A tryptophan sits on a strand of today's target, the poly-beta-hydroxybutyrate-responsive repressor, in a site that also offers arginines, tyrosines and a loop with two prolines. The structures and binding effects we'll discuss may be plausible, but all are computed rather than measured.

Here is the target: MYGSEARGLLHPFLLLLICERPGHGYELIDRLACLGVPDVEPGHAYRVLRNLERERLVVSTWVPSETGPARRRYELTREGLADLGSWMARLARLGEVLDACVTRWGKAAARAAARGSDASAPAPRPPEGRVPGGRRSSSAVT

And here is our starting design, a 63-residue minibinder: NYKEIFERARDSQEEYPILLFKIKAEKDEEKYKKYKKLLKKAAKEYQKTSKEALKLLKKLAKQ

Computed backbone of the complex, before any changes:
């Protein structure tokens, strides 16, 4: 259902994490939480990783360790890097469209409120309710 | 068979965190006890197969 949105994106998210730094499966699952995708089922993530390998977008190798078990380390292939780039371009475009939609909705809602001739709701943005617009000092290079 | 050794090690290293995740979310006492038993078995399998995989890696590195 709605969890499928994040689960449908594990493919590019895992490619991104591997691109930033190769790692083993357990570590990659922890790093998904830091990316903002918490509570990913490890079984699902491992299936995606195996599919990425089957598609030759990543390779995995056993890496020995002196202090613990050998681990399966994932690294991006050239094809994987290209696939990640394609995904990131599509996601960036989607992000622009979504941002535009939210902006247009805000303007349309404000105009509808004004045309309704209802003076009881003057502003669409209450002073303390300015939640999204960032809350603070701009990114002034200070 | 080299392939089998590596596959068992890979499967066991995936199974352990799967069980950890299930235990963390489980509220049913009977299922919790079941997962705890499976976790113990998975830990042993993880240790055994990982040792076998490490030995094989060292052997193959000499080729």
């Amino acid at each position: 259902m709605y969890g499928s949105e994040a689960r449908g994106l594990l493919h590019p998210f895992l490619l991104l994490l591997i691109c930033e730094r190769p790692g083993h499966g357990y570590e990659l699952i922890d790093r998904l939480a830091c990316l903002g995708v918490p509570d990913v089922e490890p079984g699902h993530a491992y299936r995606v990783l195996r599919n990425l390998e089957r598609e030759r977008l990543v390779v995995s190798t056993w890496v020995p360790s002196e202090t613990g078990p050998a681990r399966r380390r994932y690294e991006l292939t050239r094809e994987g890097l290209a696939d990640l780039g394609s995904w990131m371009a599509r996601l960036a475009r989607l992000g622009e469209v979504l941002d535009a939609c939210v902006t247009r909705w805000g303007k349309a809602a404000a105009r509808a409120a004004a045309r309704g001739s209802d003076a009881s709701a003057p502003a669409p943005r209450p002073p303390e309710g300015r939640v999204p617009g960032g809350r603070r000092s701009s990114s002034a290079v200070t | 068979n080299y392939k089998e050794i590596f596959e068992r090690a890979r499967d066991s290293q995936e199974e352990y965190p799967i069980l950890l995740f299930k235990i963390k979310a489980e509220k049913d006492e009977e299922k919790y006890k079941k997962y705890k038993k499976l976790l113990k078995k998975a830990a042993k399998e993880y240790q055994k197969t990982s040792k076998e995989a490490l030995k094989l890696l060292k052997k193959l590195a000499k080729q």

That tryptophan is the target's Trp62. The binder's first helix runs past it, past the target's Arg50 and Tyr46, and on toward Pro42. The second helix lies against Trp62 and the target loop carrying Pro64, Pro69 and Ala70. Each round alters the working design, meaning the best so far, and is judged against it.

Round one is E14V+F21D, and after these swaps the predicted affinity is far lower. The binder's Glu14 had a salt bridge to the target's Arg50 and leaned on Tyr46, while its Phe21 covered the target from Asp39 to Pro42. The variant can't be placed reliably. Losing either the charge pair or the aromatic cover could be responsible.

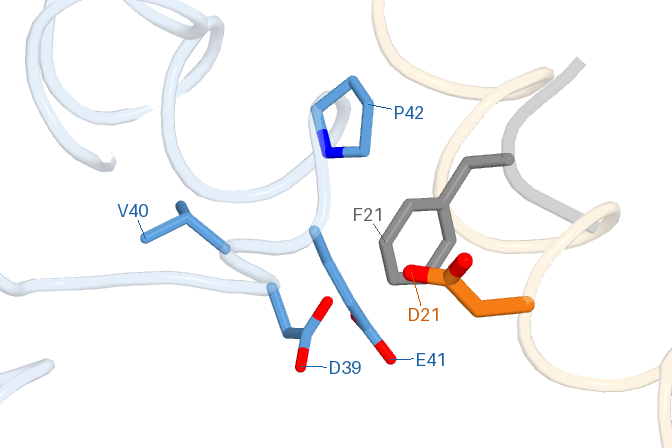
F21D, overlaid on the earlier pose, with the old side chain gray, the new one orange, and target Asp39, Val40, Glu41 and Pro42 blue. Each close-up shows one of several predicted models, with close polar atoms joined by dashes; the text follows the consensus of the predictions, so the two can differ.

So here's the deal with round two, A9D+E14A: it is predicted to bind far worse. No dependable pose emerges. The binder's Ala9 had rested on the target's Trp62, where a carboxylate may be costly to bury, and alanine at 14 cannot pair with the target's Arg50. We can't separate the two effects.

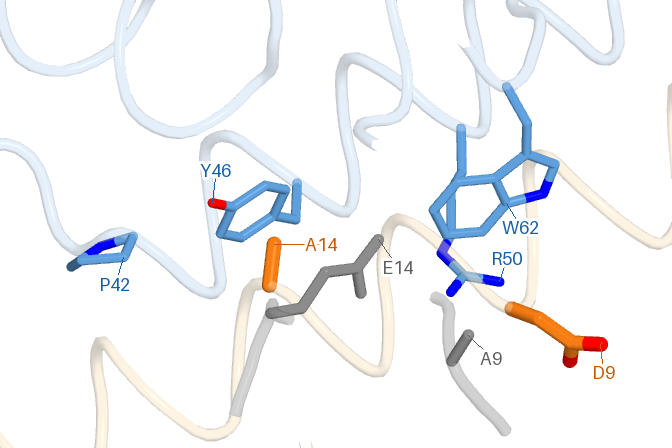
A9D+E14A, overlaid on the earlier pose, with target Pro42, Tyr46, Arg50 and Trp62.

In round three, what F21I+L54M does to modelled binding is weaken it. The binder gives up its flat ring beside the target's Pro42, along with the leucine that fitted against Pro64 and Ala70. Both replacements are hydrophobic, so shape may matter, although the pose is too uncertain to tell.

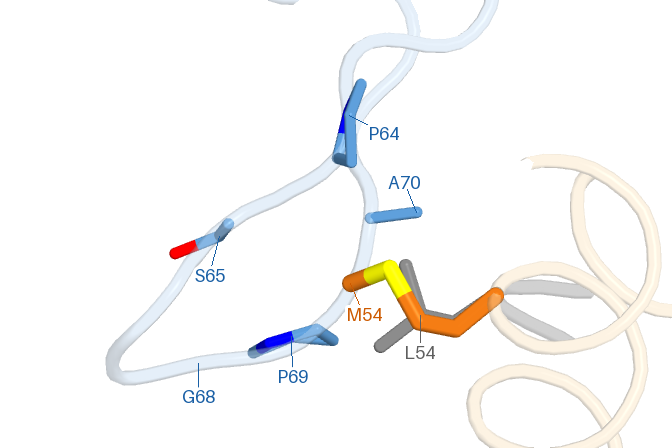
L54M beside the target loop, including Pro64, Pro69 and Ala70.

With Q13E+L20K, in round four, computed binding comes out stronger than for the working design. The binder's Gln13 had touched the target's Trp62 and hydrogen-bonded to the Ala70 backbone. Glu13 instead lies along the target's Arg71 and Arg72, bonding to the backbone of the latter. Position 20 only grazes the target's Tyr26 either way, so an acid among arginines is the likelier explanation, though it isn't tested alone. We keep both swaps.

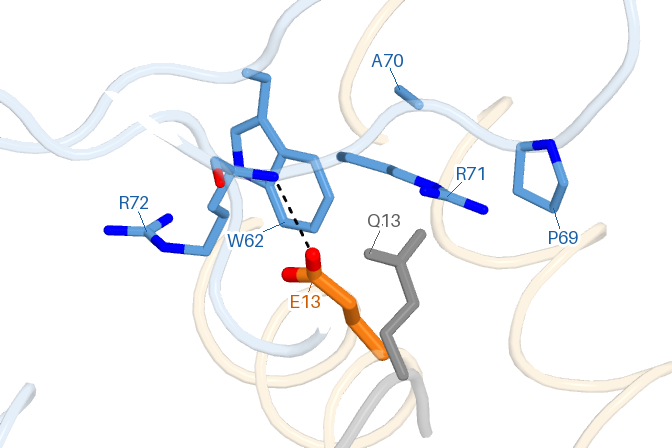
Q13E with target Trp62, Ala70, Arg71 and Arg72.

After round five's R10A+Y46W, the predicted affinity is higher. The binder's Arg10 had a salt bridge to the target's Glu53 and a hydrogen bond to Tyr74, but it also held a positive charge close to Arg50 and Arg72. With a small alanine there, the binder's Glu13 and Glu14 both gain salt bridges to Arg72. Meanwhile, the binder's new Trp46 retains the tyrosine's contacts with target Pro69 and Ala70 and also reaches Arg71. Less repulsion and a broader ring may each help, and both swaps carry forward.

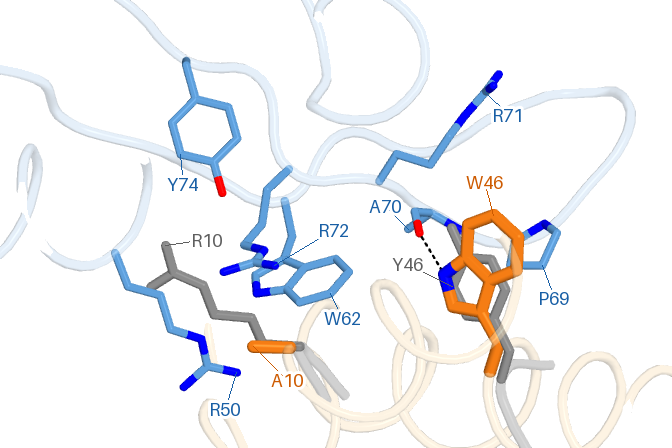
R10A+Y46W with target Arg50, Pro69, Arg71, Arg72 and Tyr74.

Round six is E14D+F21I, and the story with this variant is far worse predicted binding. The binder's Glu14 had been bridging the target's Arg50 and Arg72, with Phe21 over the Pro42 patch. Now the acid is shorter, the ring is gone, and there is no trustworthy pose. F21I has appeared in a weaker variant before, which makes it a suspect.

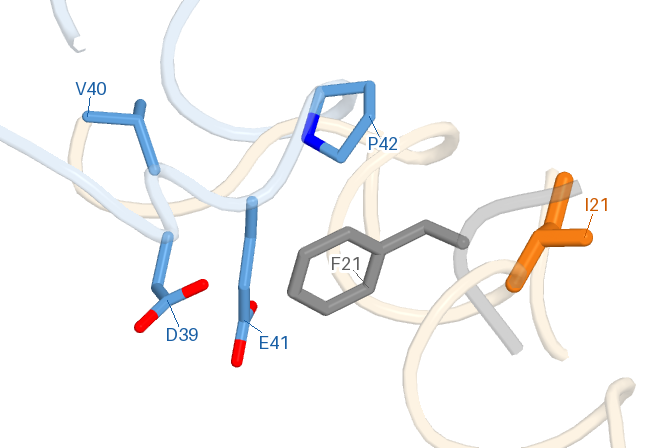
F21I, set on the earlier pose, with target Asp39 through Pro42.

What round seven's A9L+E13M does to expected binding is weaken it sharply. Methionine can't reproduce the salt bridge from the binder's Glu13 to the target's Arg72, and leucine adds bulk where Ala9 met the target's Trp62. The lost charge is a reasonable guess, but without a settled pose it stays a guess.

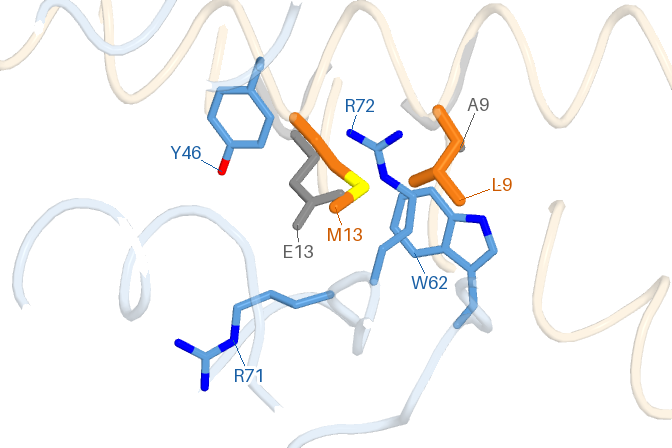
A9L+E13M, set on the earlier pose, with target Tyr46, Trp62, Arg71 and Arg72.

With E13S+P17Y, in round eight, modelled binding comes out much weaker than for the working design. Serine lacks the reach and charge that the binder's Glu13 offered the target's arginines. Tyrosine may also crowd the space where the binder's Pro17 nestled among target Tyr26, Pro42 and Tyr46. The variant's placement is unclear, so neither idea can be checked.

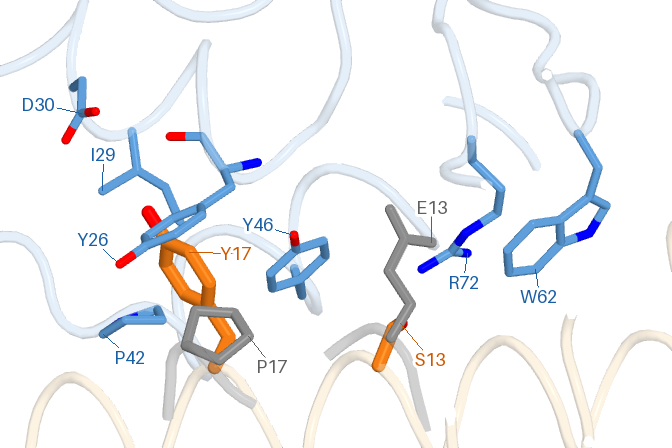
E13S+P17Y, superimposed on the earlier pose, with target Tyr26, Pro42, Tyr46 and Arg72.

After A9K+Q47N, in round nine, the computed affinity is far lower. The binder's Ala9 had touched the target's Trp62, and its Gln47 the target's Pro69. We get no convincing pose, but a long, positive lysine near the target's Arg72 seems a poor match, and the shorter asparagine might lose the loop.

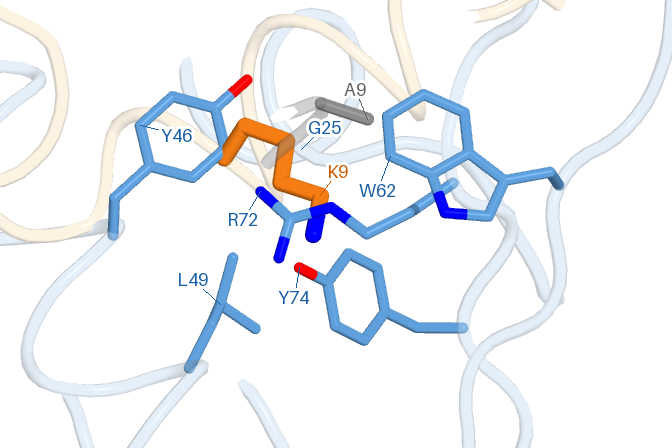
A9K, superimposed on the earlier pose, with target Tyr46, Trp62, Arg72 and Tyr74.

So here's the deal with round ten's P17D: it is predicted to bind better. Like the proline, the binder's Asp17 sits against the target's Tyr26 and Tyr46. It lets go of Pro42, but adds a hydrogen bond to that Tyr46 and a salt bridge to Arg71, which the binder's Glu13 now pairs with too. This swap comes alone, so it earns the credit, probably through those polar contacts and perhaps by relieving a helix of its proline. It joins the working design.

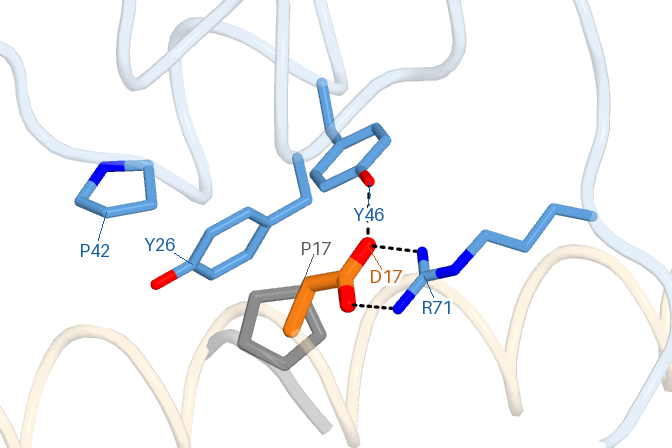
P17D with target Tyr26, Pro42, Tyr46 and Arg71.

In round eleven, what E14D does to predicted binding is leave it about as it is. The binder's Asp14 still touches the target's Tyr46 and bridges Arg50 and Arg72. Elsewhere, the binder's Glu7 gains salt bridges while the second helix loses some loop contacts. Either acid seems to serve, which points toward F21I as the trouble in round six, though the background has changed since. Glu14 stays.

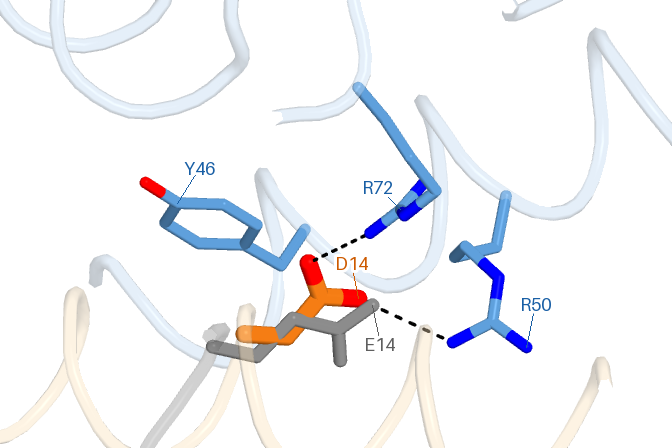
E14D with target Tyr46, Arg50 and Arg72.

With round twelve's E14I+F21A, computed binding comes out far weaker than for the working design. Isoleucine can't pair with the target arginines that Glu14 held, and alanine is too small to replace Phe21 across the target's Tyr26, Ile29, Asp30 and Pro42. Both losses plausibly count, and the variant finds no clear docking position.

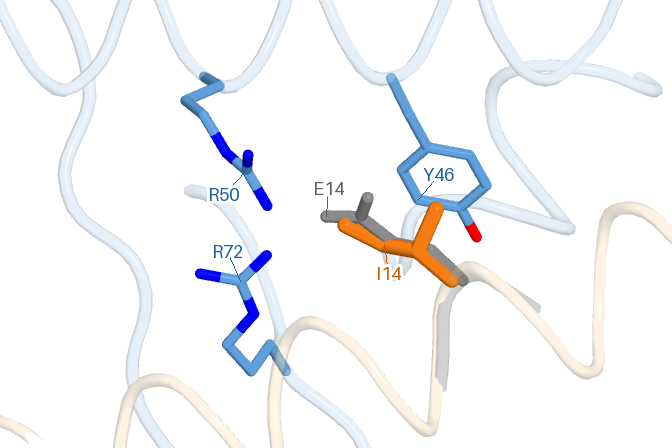
E14I with target Tyr46, Arg50 and Arg72.

After F6K+K24I, in round thirteen, the expected affinity is much lower. The binder's Phe6 had pressed against the target's Trp62, which lysine only brushes. Its Lys24 had a salt bridge to the target's Asp30, whereas isoleucine just skims Tyr26. Each swap removes a well-matched partner, so either could explain the drop.

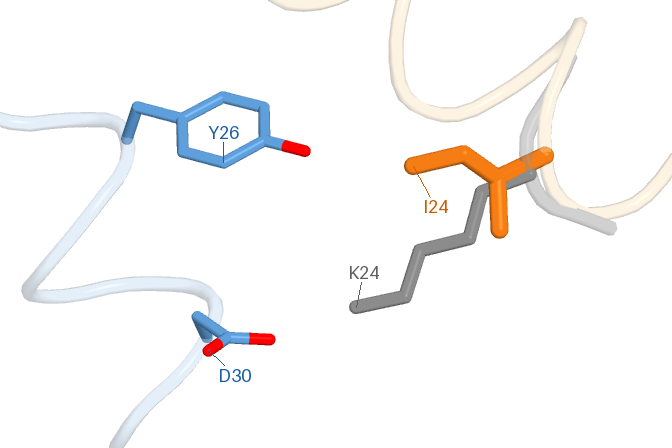
K24I with target Tyr26 and Asp30.

Round fourteen is D11W+I18T, and here's how it goes: predicted binding is far worse. The binder's Asp11 had paired with the target's Arg50, but tryptophan finds no lasting partner. Its Ile18 had covered the target's Pro42 and Gly43, which the smaller, more polar threonine hardly reaches. The bridge from binder Glu14 to target Arg72 goes too, suggesting that the disturbance spreads.

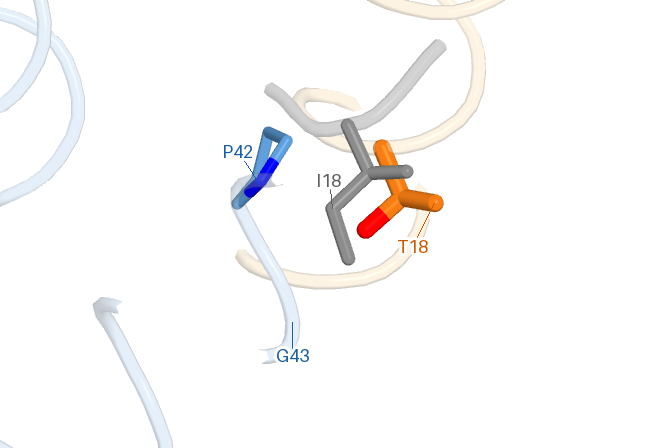
I18T with target Pro42 and Gly43.

What L54Q+L57E does to modelled binding, in round fifteen, is weaken it. The binder's Leu54 had lain against the target's Pro64 and Ala70, and its Leu57 against Trp62. Gln54 scarcely meets Ala70, and Glu57 holds on to nothing consistently. The first helix also loses its salt bridges to the target's Arg72, so this packing may help seat the whole binder.

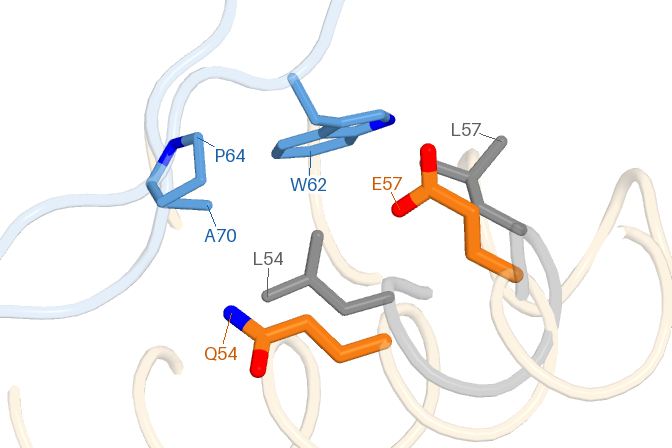
L54Q+L57E with target Trp62, Pro64 and Ala70.

With A9L+E14M, in round sixteen, predicted binding comes out weaker than for the working design. The binder's Leu9 still contacts the target's Trp62, so a larger side chain can fit there. Met14 stays against the target's Tyr46 but forfeits the bridges to Arg50 and Arg72. The missing charge looks the likelier cause, in keeping with every uncharged replacement we've seen at 14, though each came with another swap.

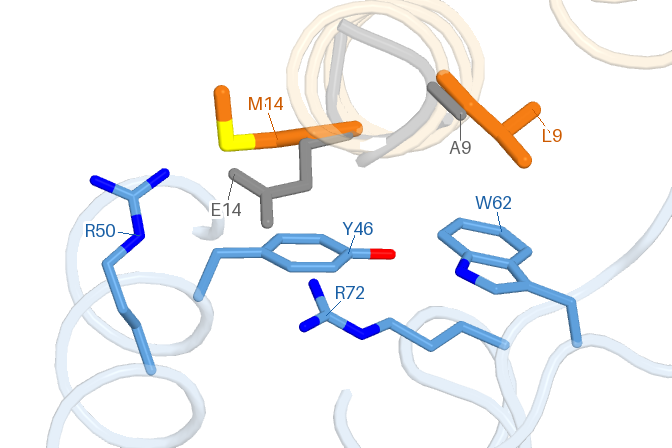
A9L+E14M with target Tyr46, Arg50, Trp62 and Arg72.

After round seventeen's S50M, the computed affinity is lower. The binder's Ser50 had touched the target's Pro69 and hydrogen-bonded to the Ala70 backbone. Methionine spreads over Trp62, Pro69 and Ala70, but that bond disappears, the binder's Trp46 loses its own bond to Ala70, and Leu54 comes off the loop. The extra bulk seems to make contacts at its neighbours' expense.

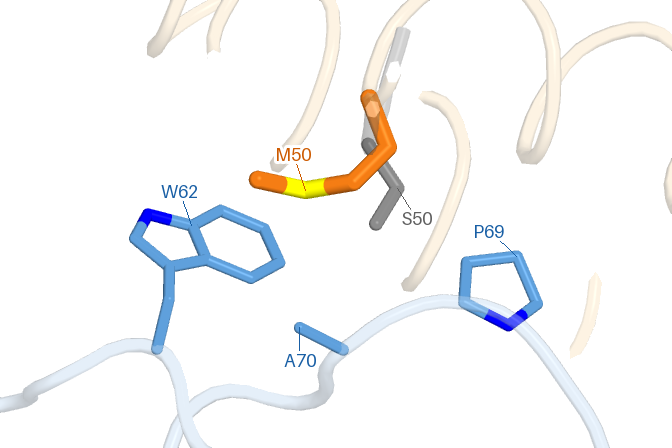
S50M with target Trp62, Pro69 and Ala70.

So here's the deal with K55E+L57Q, in round eighteen: it is predicted to bind better. The binder's Gln57 rests on the target's Trp62 as leucine did, and adds a hydrogen bond to its backbone. An amide can donate such a bond, which the glutamate tried earlier cannot, and that may be the difference. Position 55 has no regular target partner before or after, although a more negative binder could suit this arginine-rich site. Both swaps are kept.

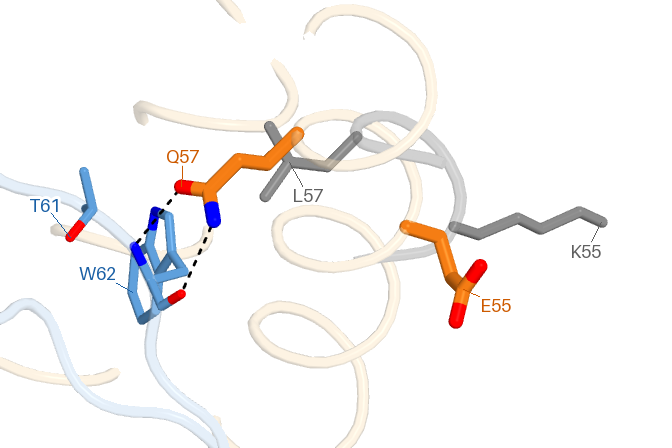
K55E+L57Q with target Thr61 and Trp62.

That gives us the best design overall, carrying R10A+Q13E+P17D+L20K+Y46W+K55E+L57Q. Its interface is modelled with confidence, and it is predicted to bind far better than the start.

Here is its sequence: NYKEIFERAADSEEEYDILKFKIKAEKDEEKYKKYKKLLKKAAKEWQKTSKEALELQKKLAKQ

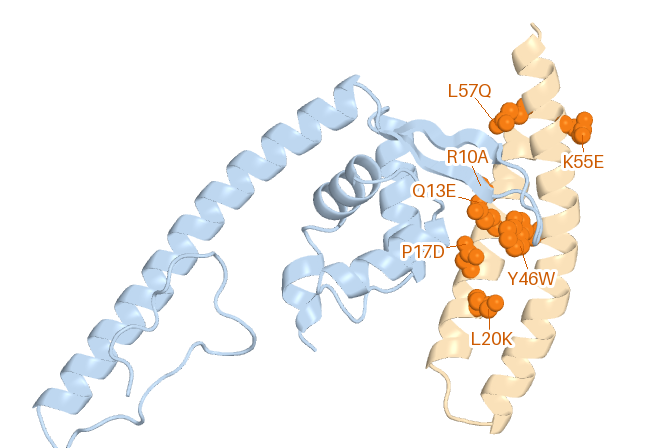
The whole final complex, with the target pale blue, the binder pale orange, and side chains that differ from the start as orange spheres.

So what does this target want? The predictions favor an acidic face on the binder's first helix, with Asp11, Glu13, either acid at 14, and Asp17 meeting the target's Arg50, Arg71 and Arg72. Farther along, they favor hydrophobic Ile18 and aromatic Phe21 around the target's Pro42, and Lys24 opposite its Asp30.

They also favor surrounding the target's Trp62 with the binder's Phe6, Ala9, Ala53 and Leu54, plus Gln57 to bond with the backbone. Against the target's loop, they prefer a broad ring at binder position 46 and a small side chain at 50.

What they discourage in the binder is positive charge at 6, 9 or 10, loss of the acids, bulk at 50, and trading away the ring at 21 or the hydrophobic side chains at 18 and 54. Most of those lessons come from paired swaps, so hold them more loosely than the ones tested alone: aspartate over proline at 17, either acid at 14, and serine over methionine at 50.